Client: The target is an ester cyclase from Actinomycetes, possibly just one domain of it.

Target sequence: MSEDKTTELARRFVEAAWSNSGGYATLEALAAPEFSVKYSLMPAPIEGVEAYCALLRQTRASLEDIYIKFVHVATQGNTAVFSWEGGGTHKGEIMGIPGTGGALHWTGISIVEVTDGKVTKEWGEEDSARVLRQLGVIPAGI

Starting minibinder: LSLGSRRYLAFLRSRYEVVLEASEAAARRAPDEGAELRRVEEKRRIADDFLARLRAAFEEAER

Structure prediction before any mutation:
């Protein structure tokens, strides 16, 4: 698969995960059966697109108007790397904090592996401290 | 243990439970259900242990 096709498929996957209304059908179509995603704050990878979609639905219970804007994109072989800015509106409870109606914004990096036209793995890193400061869980100056 | 720490631990547990429940449902549909359920059980044990260690770390830091 060309690197352009790898980038295109990986971008579609990440955009579907973080679209405002959720692109669950697209995620299910693009994910390999062995798909997994690892976030540094999780003790084990999330295995299977169904488990990933369940987590994304839980996120949307608390965040509205979810968006993602890609900043840098680089692809080598079957691996695409995106830096991005994203966010949403704090509409529902997060960590016991009722929705304020305010904007939440953070940044991150997504690393997506594509094999045989399917997404097989994702690694995600995000600036969680930014979210915690915006929620008031940790002091602003840290 | 502070309210903020208790809230964060509860939030993480809720995130793990959503993933584990979905993984269990998928395992019950798998051809090798027994092996897949054992894999889910091991992940549950890992998550429980992680949360217990994190709680202990918060308690130590807040002493």

Consultant: The structures and effects on binding discussed here are computed, so treat them as plausible estimates rather than measurements.

Client: What does Val19Pro do to the binder?

Consultant: It is expected to hurt badly. Val19, in the first helix, rests against the target's Ile46 and Leu55, and the mutant has no reliable placement on the target. Proline lacks a backbone NH and may strain the helix in this sequence.

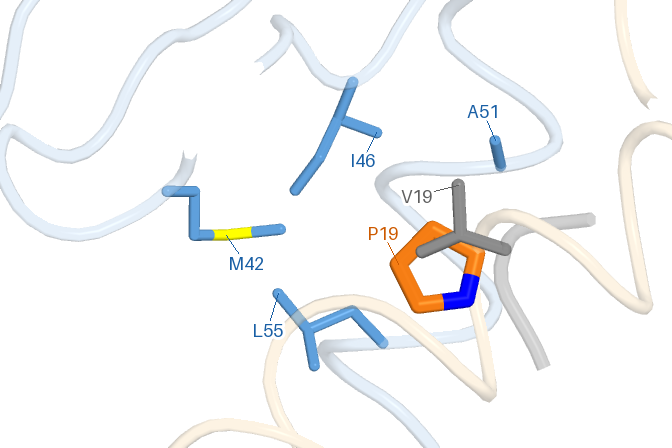
Val19Pro near target Ile46 and Leu55, with the old side chain gray, the new one orange and target residues blue. Dashes in these pictures mark polar contacts in a single prediction; the description keeps to bonds found in a majority of the models.

Client: And Tyr16Leu with Val18Tyr?

Consultant: The pair comes out far behind in the prediction, without a dependable binding mode. Binder Tyr16 lies against target Met42 and Pro43 and hydrogen-bonds to the Leu41 backbone, while binder Val18 meets target Ala54 and Gln58. Removing one ring or adding the other could be responsible.

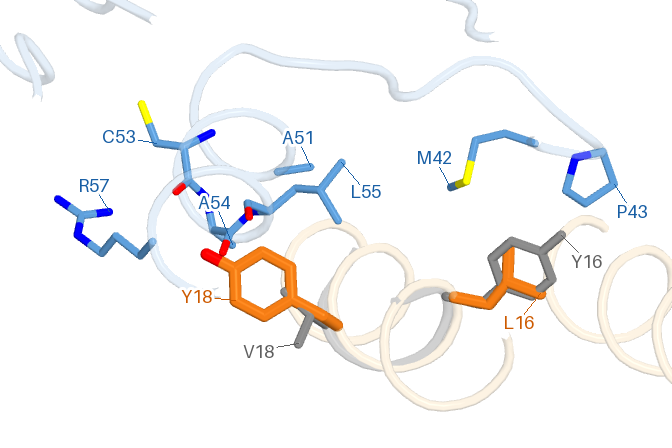
Tyr16Leu and Val18Tyr overlaid on the earlier pose, near target Met42, Pro43 and Ala54.

Client: What about Val18Phe and Arg39Met?

Consultant: They are predicted to weaken binding sharply, leaving the complex uncertain. Phenylalanine may be too bulky beside the target's Ala54 and Gln58. However, the binder also loses a positive charge at Arg39, which grazes target Glu47.

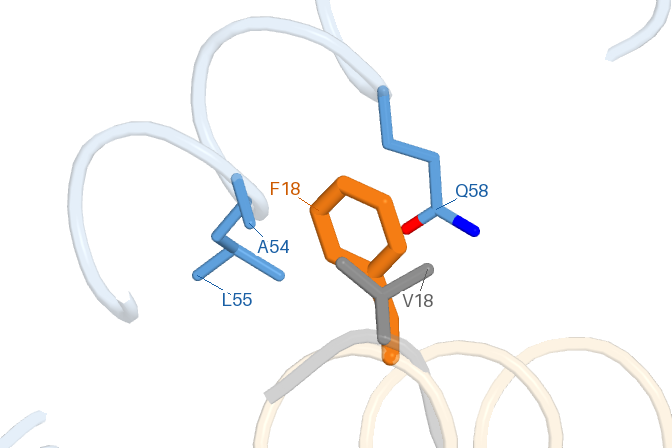
Val18Phe overlaid on the earlier pose, beside target Ala54, Leu55 and Gln58.

Client: Suppose the binder takes Val19Leu, Ala22Lys and Ala47Trp.

Consultant: That underperforms severely in silico, and no convincing pose emerges. All three side chains grow where the binder already meets the target: Val19 at Ile46 and Leu55, Ala22 at Ala51, and Ala47, lightly, at Pro43. Crowding is plausible, though I cannot say where.

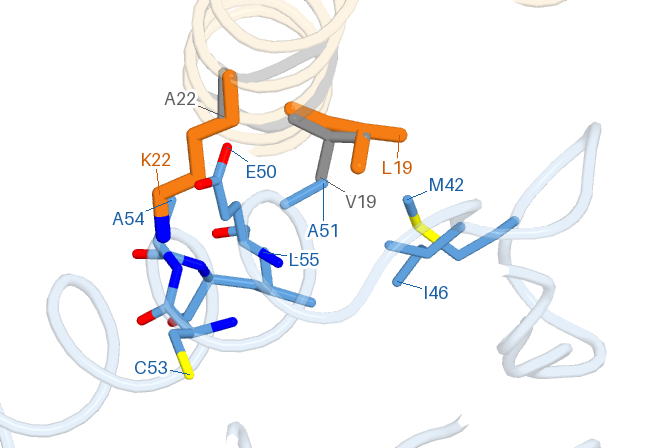
Val19Leu and Ala22Lys overlaid on the earlier pose, near target Ile46, Ala51 and Leu55.

Client: How do Val18Thr and Lys43Leu fare?

Consultant: They are expected to help, and this becomes the working design. Threonine is about valine's size, so it keeps the contacts with target Ala54 and Gln58 while its hydroxyl adds a hydrogen bond to Gln58. Leu43, in the binder's second helix, still lies against target Glu47 but gives up lysine's salt bridge.

Elsewhere, binder Arg15 reaches target Met42, binder Tyr16 gains target Ala44 and a hydrogen bond to the Pro45 backbone, and binder Arg29 loses its salt bridge with target Glu50. Neither mutation can take sole credit.

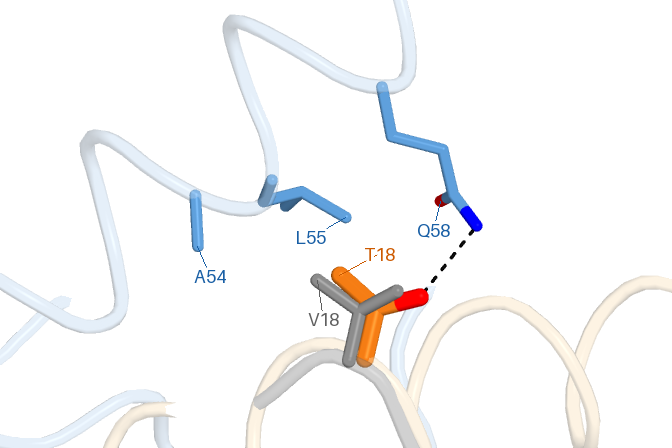
Val18Thr beside target Ala54, Leu55 and Gln58.

Client: What happens with Phe50Met on that working design?

Consultant: It is predicted to diminish binding greatly, and the binder no longer docks convincingly. Its Phe50 sits against the target's Pro43. Aromatic rings stack well on proline, and flexible methionine probably cannot supply that flat surface.

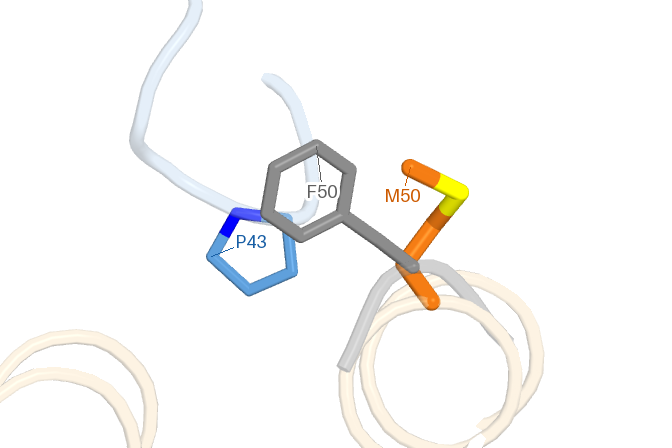
Phe50Met next to target Pro43.

Client: And Thr18His?

Consultant: It falls far behind in the prediction, with no trustworthy pose. Binder Thr18 fits against target Ala54 and hydrogen-bonds to Gln58. Histidine can form hydrogen bonds too, so size or shape is the likelier problem, consistent with the tyrosine and phenylalanine trials here.

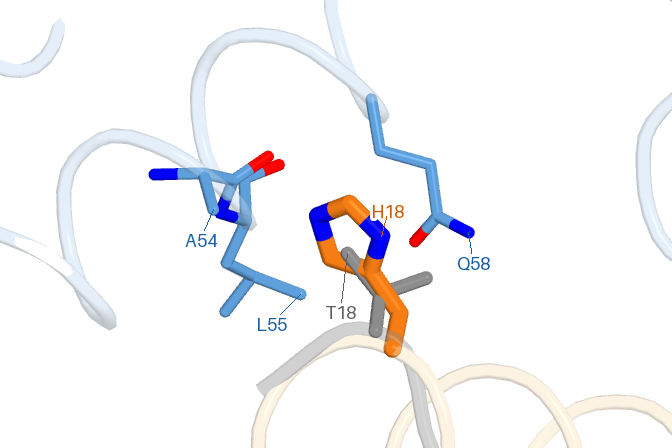
Thr18His overlaid on the earlier pose, beside target Ala54, Leu55 and Gln58.

Client: What do Arg39Asn and Leu51Glu do?

Consultant: They are expected to hurt considerably. In the working design, binder Arg39 forms a salt bridge with target Glu47, which asparagine reduces to a hydrogen bond. Binder Leu51 touches target Pro43, whereas glutamate finds no lasting partner. The binder's Tyr16 also loses its bond to the target's Pro45 backbone. Lost charge pairing and lost nonpolar contact may both matter.

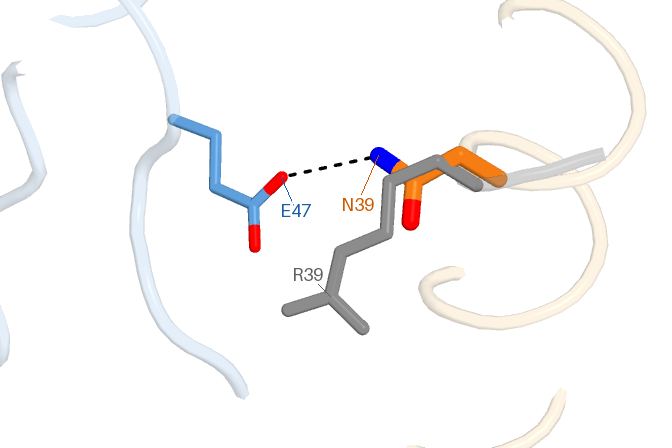
Arg39Asn beside target Glu47.

Client: How about Ala47Asn?

Consultant: It outperforms the working design in silico and replaces it. Binder Ala47 only brushes target Pro43 and Ala44, but asparagine hydrogen-bonds to the Ala44 backbone. A short amide plausibly suits this loop's exposed backbone.

Other contacts adjust as well. Binder Arg7 gains target Gly96, and binder Leu43 gains target Ala44. Binder Tyr16 trades target Ala44 and Pro45 for its original Leu41 hydrogen bond, while binder Arg15 leaves target Met42.

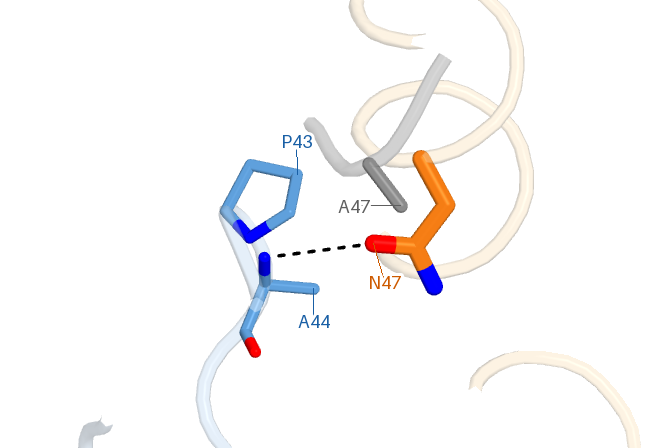
Ala47Asn beside target Pro43 and Ala44.

Client: What comes of Arg7Phe, Arg15Lys and Phe50Tyr?

Consultant: Together they are predicted to weaken binding substantially, and the binder shifts. Its Phe7 contacts target His90, Ile94, Ile97 and Gly99, where arginine touched Met95 and Gly96. Binder Lys15 keeps target Leu55 and Thr59 and adds Gln58, and binder Tyr50 stays on target Pro43.

The binder's Leu3, Arg6 and Tyr8 find new partners, but its Tyr8 and Phe11 leave target Met95, and its Thr18 loses the hydrogen bond to target Gln58. The new contacts apparently do not make up for the old.

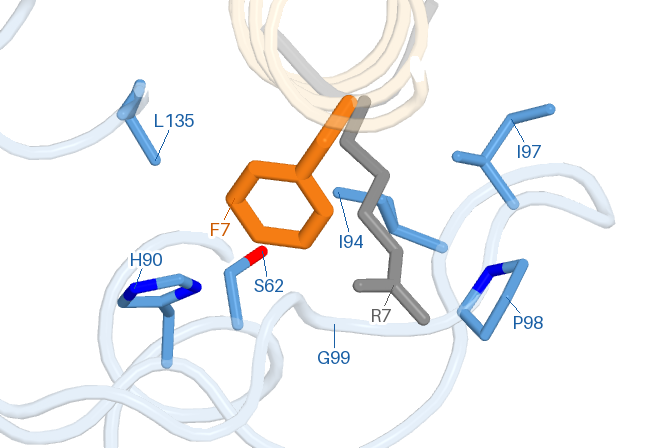
Arg7Phe near target His90, Ile94, Ile97 and Gly99, with the old binder overlaid on the new pose.

Client: And Arg15Trp, Arg39Gln and Asn47Asp?

Consultant: These underperform heavily in silico, with no reliable complex. Each replaces a polar link: binder Arg15 to target Thr59, Arg39 to target Glu47, and Asn47 to the target's Ala44 backbone. Aspartate cannot donate a hydrogen bond as asparagine does, and tryptophan may crowd target Leu55, but their separate effects are unknown.

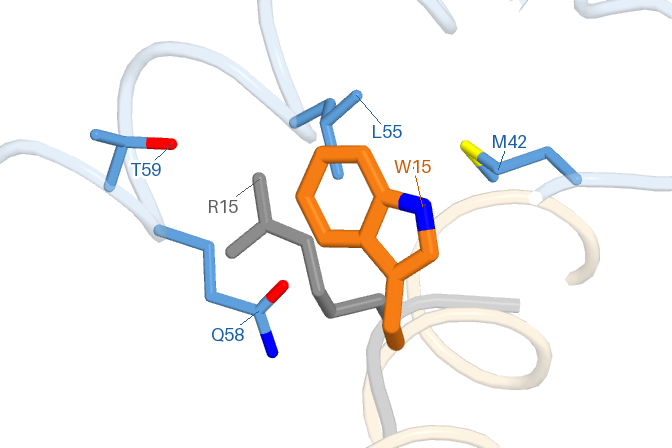
Arg15Trp overlaid on the earlier pose, near target Leu55, Gln58 and Thr59.

Client: What about Ser14Glu, Ser23Asn and Phe50Leu?

Consultant: The set comes out far behind in the prediction. Binder Ser14 hydrogen-bonds to target Gln58, which glutamate hardly reaches. Binder Asn23 turns a faint contact into a hydrogen bond with the target's Glu47 backbone, and Leu50 still meets target Pro43, though without a ring. The binder's Arg7, Tyr16 and Leu43 also lose their links to target Gly96, Leu41 and Ala44, respectively. The losses seem to outweigh the new bond.

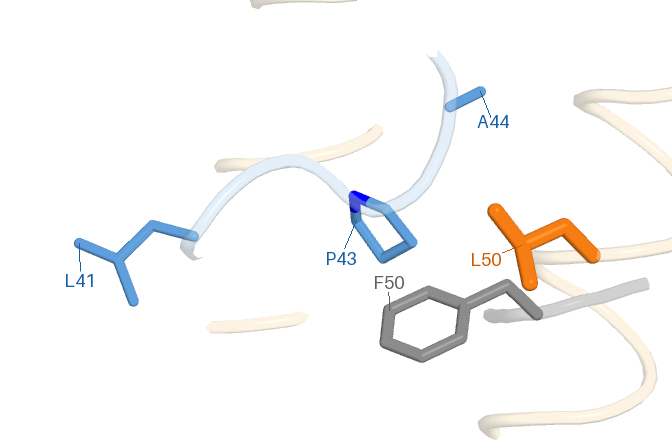
Phe50Leu near target Leu41, Pro43 and Ala44.

Client: How do Tyr8Trp, Tyr16Phe and Val19Pro fare?

Consultant: They are predicted to boost binding, and all three enter the working design. Binder Trp8 keeps target Met95 under a larger ring. Phe16 loses tyrosine's hydrogen bond to target Leu41 but stays against Met42 and Pro43. Pro19 contacts target Ala51 and Leu55, where valine met Ile46 and Leu55.

Binder Phe11 adds target Ile94, and binder Arg15 and Ser23 gain hydrogen bonds to target Gln58 and the Glu47 backbone, respectively. Binder Arg7 leaves target Met95, Ala22 leaves target Ala51, and Asn47 loses its bond to target Ala44.

Val19Pro alone was strongly unfavorable in the starting design, so its effect seems to depend on the surrounding sequence. The contacts do not show why, or which mutation drives the gain.

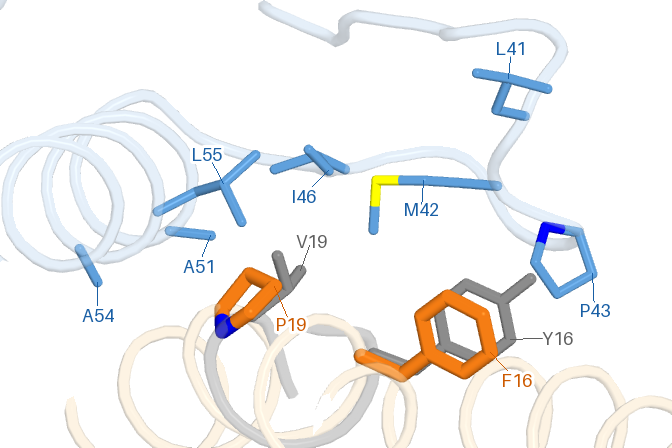
Val19Pro and Tyr16Phe near target Met42, Pro43, Ala51 and Leu55.

Client: From there, what do Arg7Asn, Phe11Ile and Leu43Ile do?

Consultant: They are expected to hurt a great deal, and the pose becomes uncertain. Binder Arg7 touches target Gly96, Phe11 covers target Glu93, Ile94 and Met95, and Leu43 lies along target Ala44, Pro45 and Glu47. Shorter or differently branched side chains may fit these loops poorly.

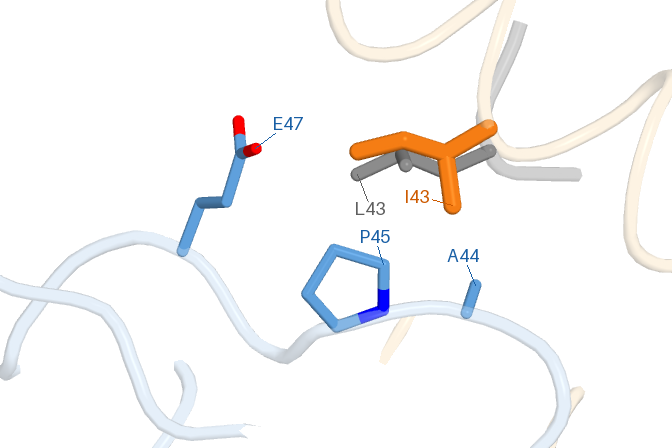
Leu43Ile overlaid on the earlier pose, beside target Ala44, Pro45 and Glu47.

Client: And Arg7His with Phe50Leu?

Consultant: The pair is predicted to diminish binding steeply, with no credible docking. Histidine may not reach target Gly96 as arginine does, and leucine removes the ring on target Pro43. The latter echoes Phe50Met, though it is not isolated here.

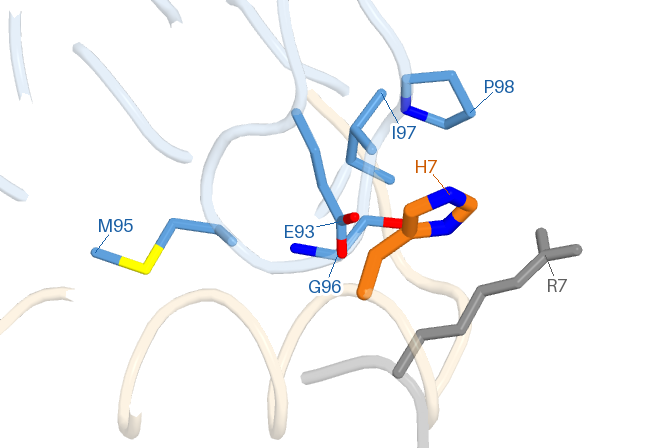
Arg7His overlaid on the earlier pose, near target Met95, Gly96 and Ile97.

Client: What does Phe58Leu do?

Consultant: It comes out about level in the prediction, so the working design stands. Neither residue at this position in the binder's second helix makes sustained contact with the target.

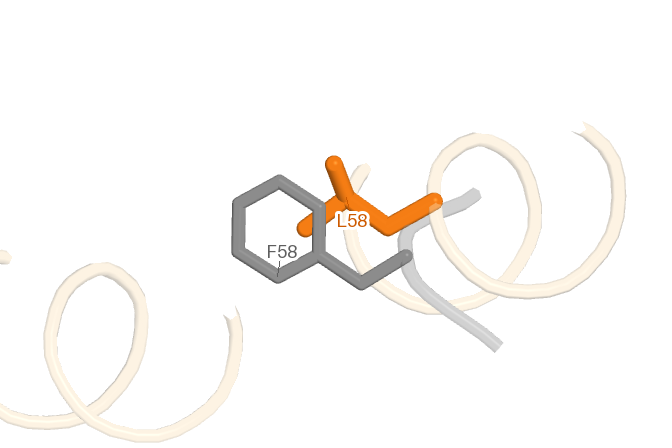
Phe58Leu, with no target residue close enough to draw.

Client: And Leu3Glu, Ala30Ser and Phe58Leu together?

Consultant: They are expected to make little difference and are not kept. Binder positions 3, 30 and 58 have no persistent target partner before or after, which probably explains the tolerance.

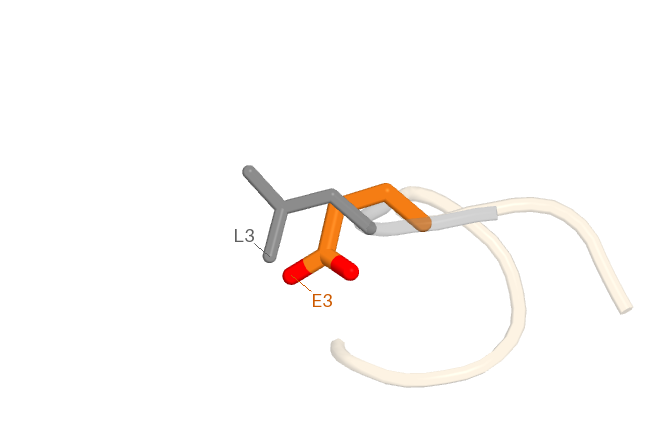
Leu3Glu, with no target residue near enough to show.

Client: What about Phe11Leu, Phe16Leu and Phe50Gln?

Consultant: They underperform drastically in silico, leaving no dependable pose. The binder loses three rings at once: Phe11 on the target's loop at Glu93 to Met95, Phe16 on target Met42 and Pro43, and Phe50 on Pro43. The replacements probably cover too little of these surfaces.

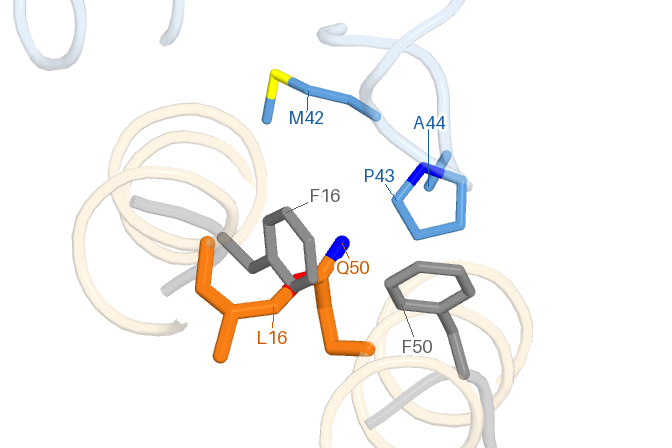
Phe16Leu and Phe50Gln overlaid on the earlier pose, near target Met42, Pro43 and Ala44.

Client: Which design is best overall?

Consultant: The one carrying Tyr8Trp, Tyr16Phe, Val18Thr, Val19Pro, Lys43Leu and Ala47Asn. It comes out far ahead of the start in the prediction, with a confidently modelled interface.

Its sequence is: LSLGSRRWLAFLRSRFETPLEASEAAARRAPDEGAELRRVEELRRINDDFLARLRAAFEEAER

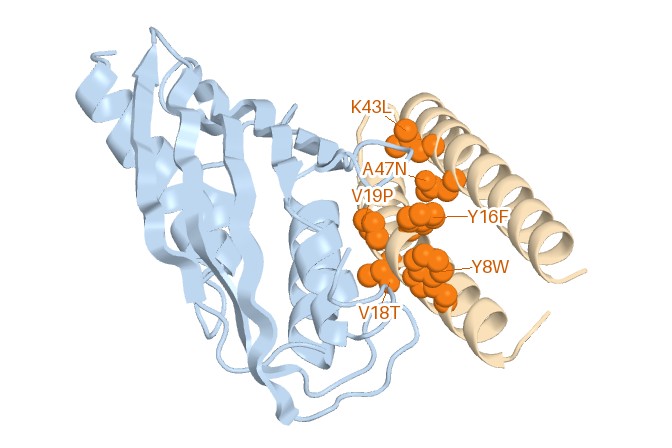
The whole final complex, with the target pale blue, the binder pale orange and side chains that differ from the start as orange spheres.

Client: So what does this target want from a binder?

Consultant: The predictions favor aromatic rings on two target loops: binder positions 16 and 50 against Met42 and Pro43, and positions 8 and 11 around Met95. Along the target's helix, they favor a compact residue at binder position 18, with Ser14, Arg15 and Thr18 hydrogen-bonding to target Gln58 and Arg15 also to Thr59. Target Glu47 suits the binder's Arg39 for charge pairing and Leu43 for packing.

Asparagine is favored over alanine at binder position 47, although its hydrogen bond does not persist, and proline at 19 only in a suitable context. The predictions argue against bulky rings at 18, losing the ring at 50 and, less certainly because those mutations came in groups, replacing the binder's arginines at 7, 15 and 39.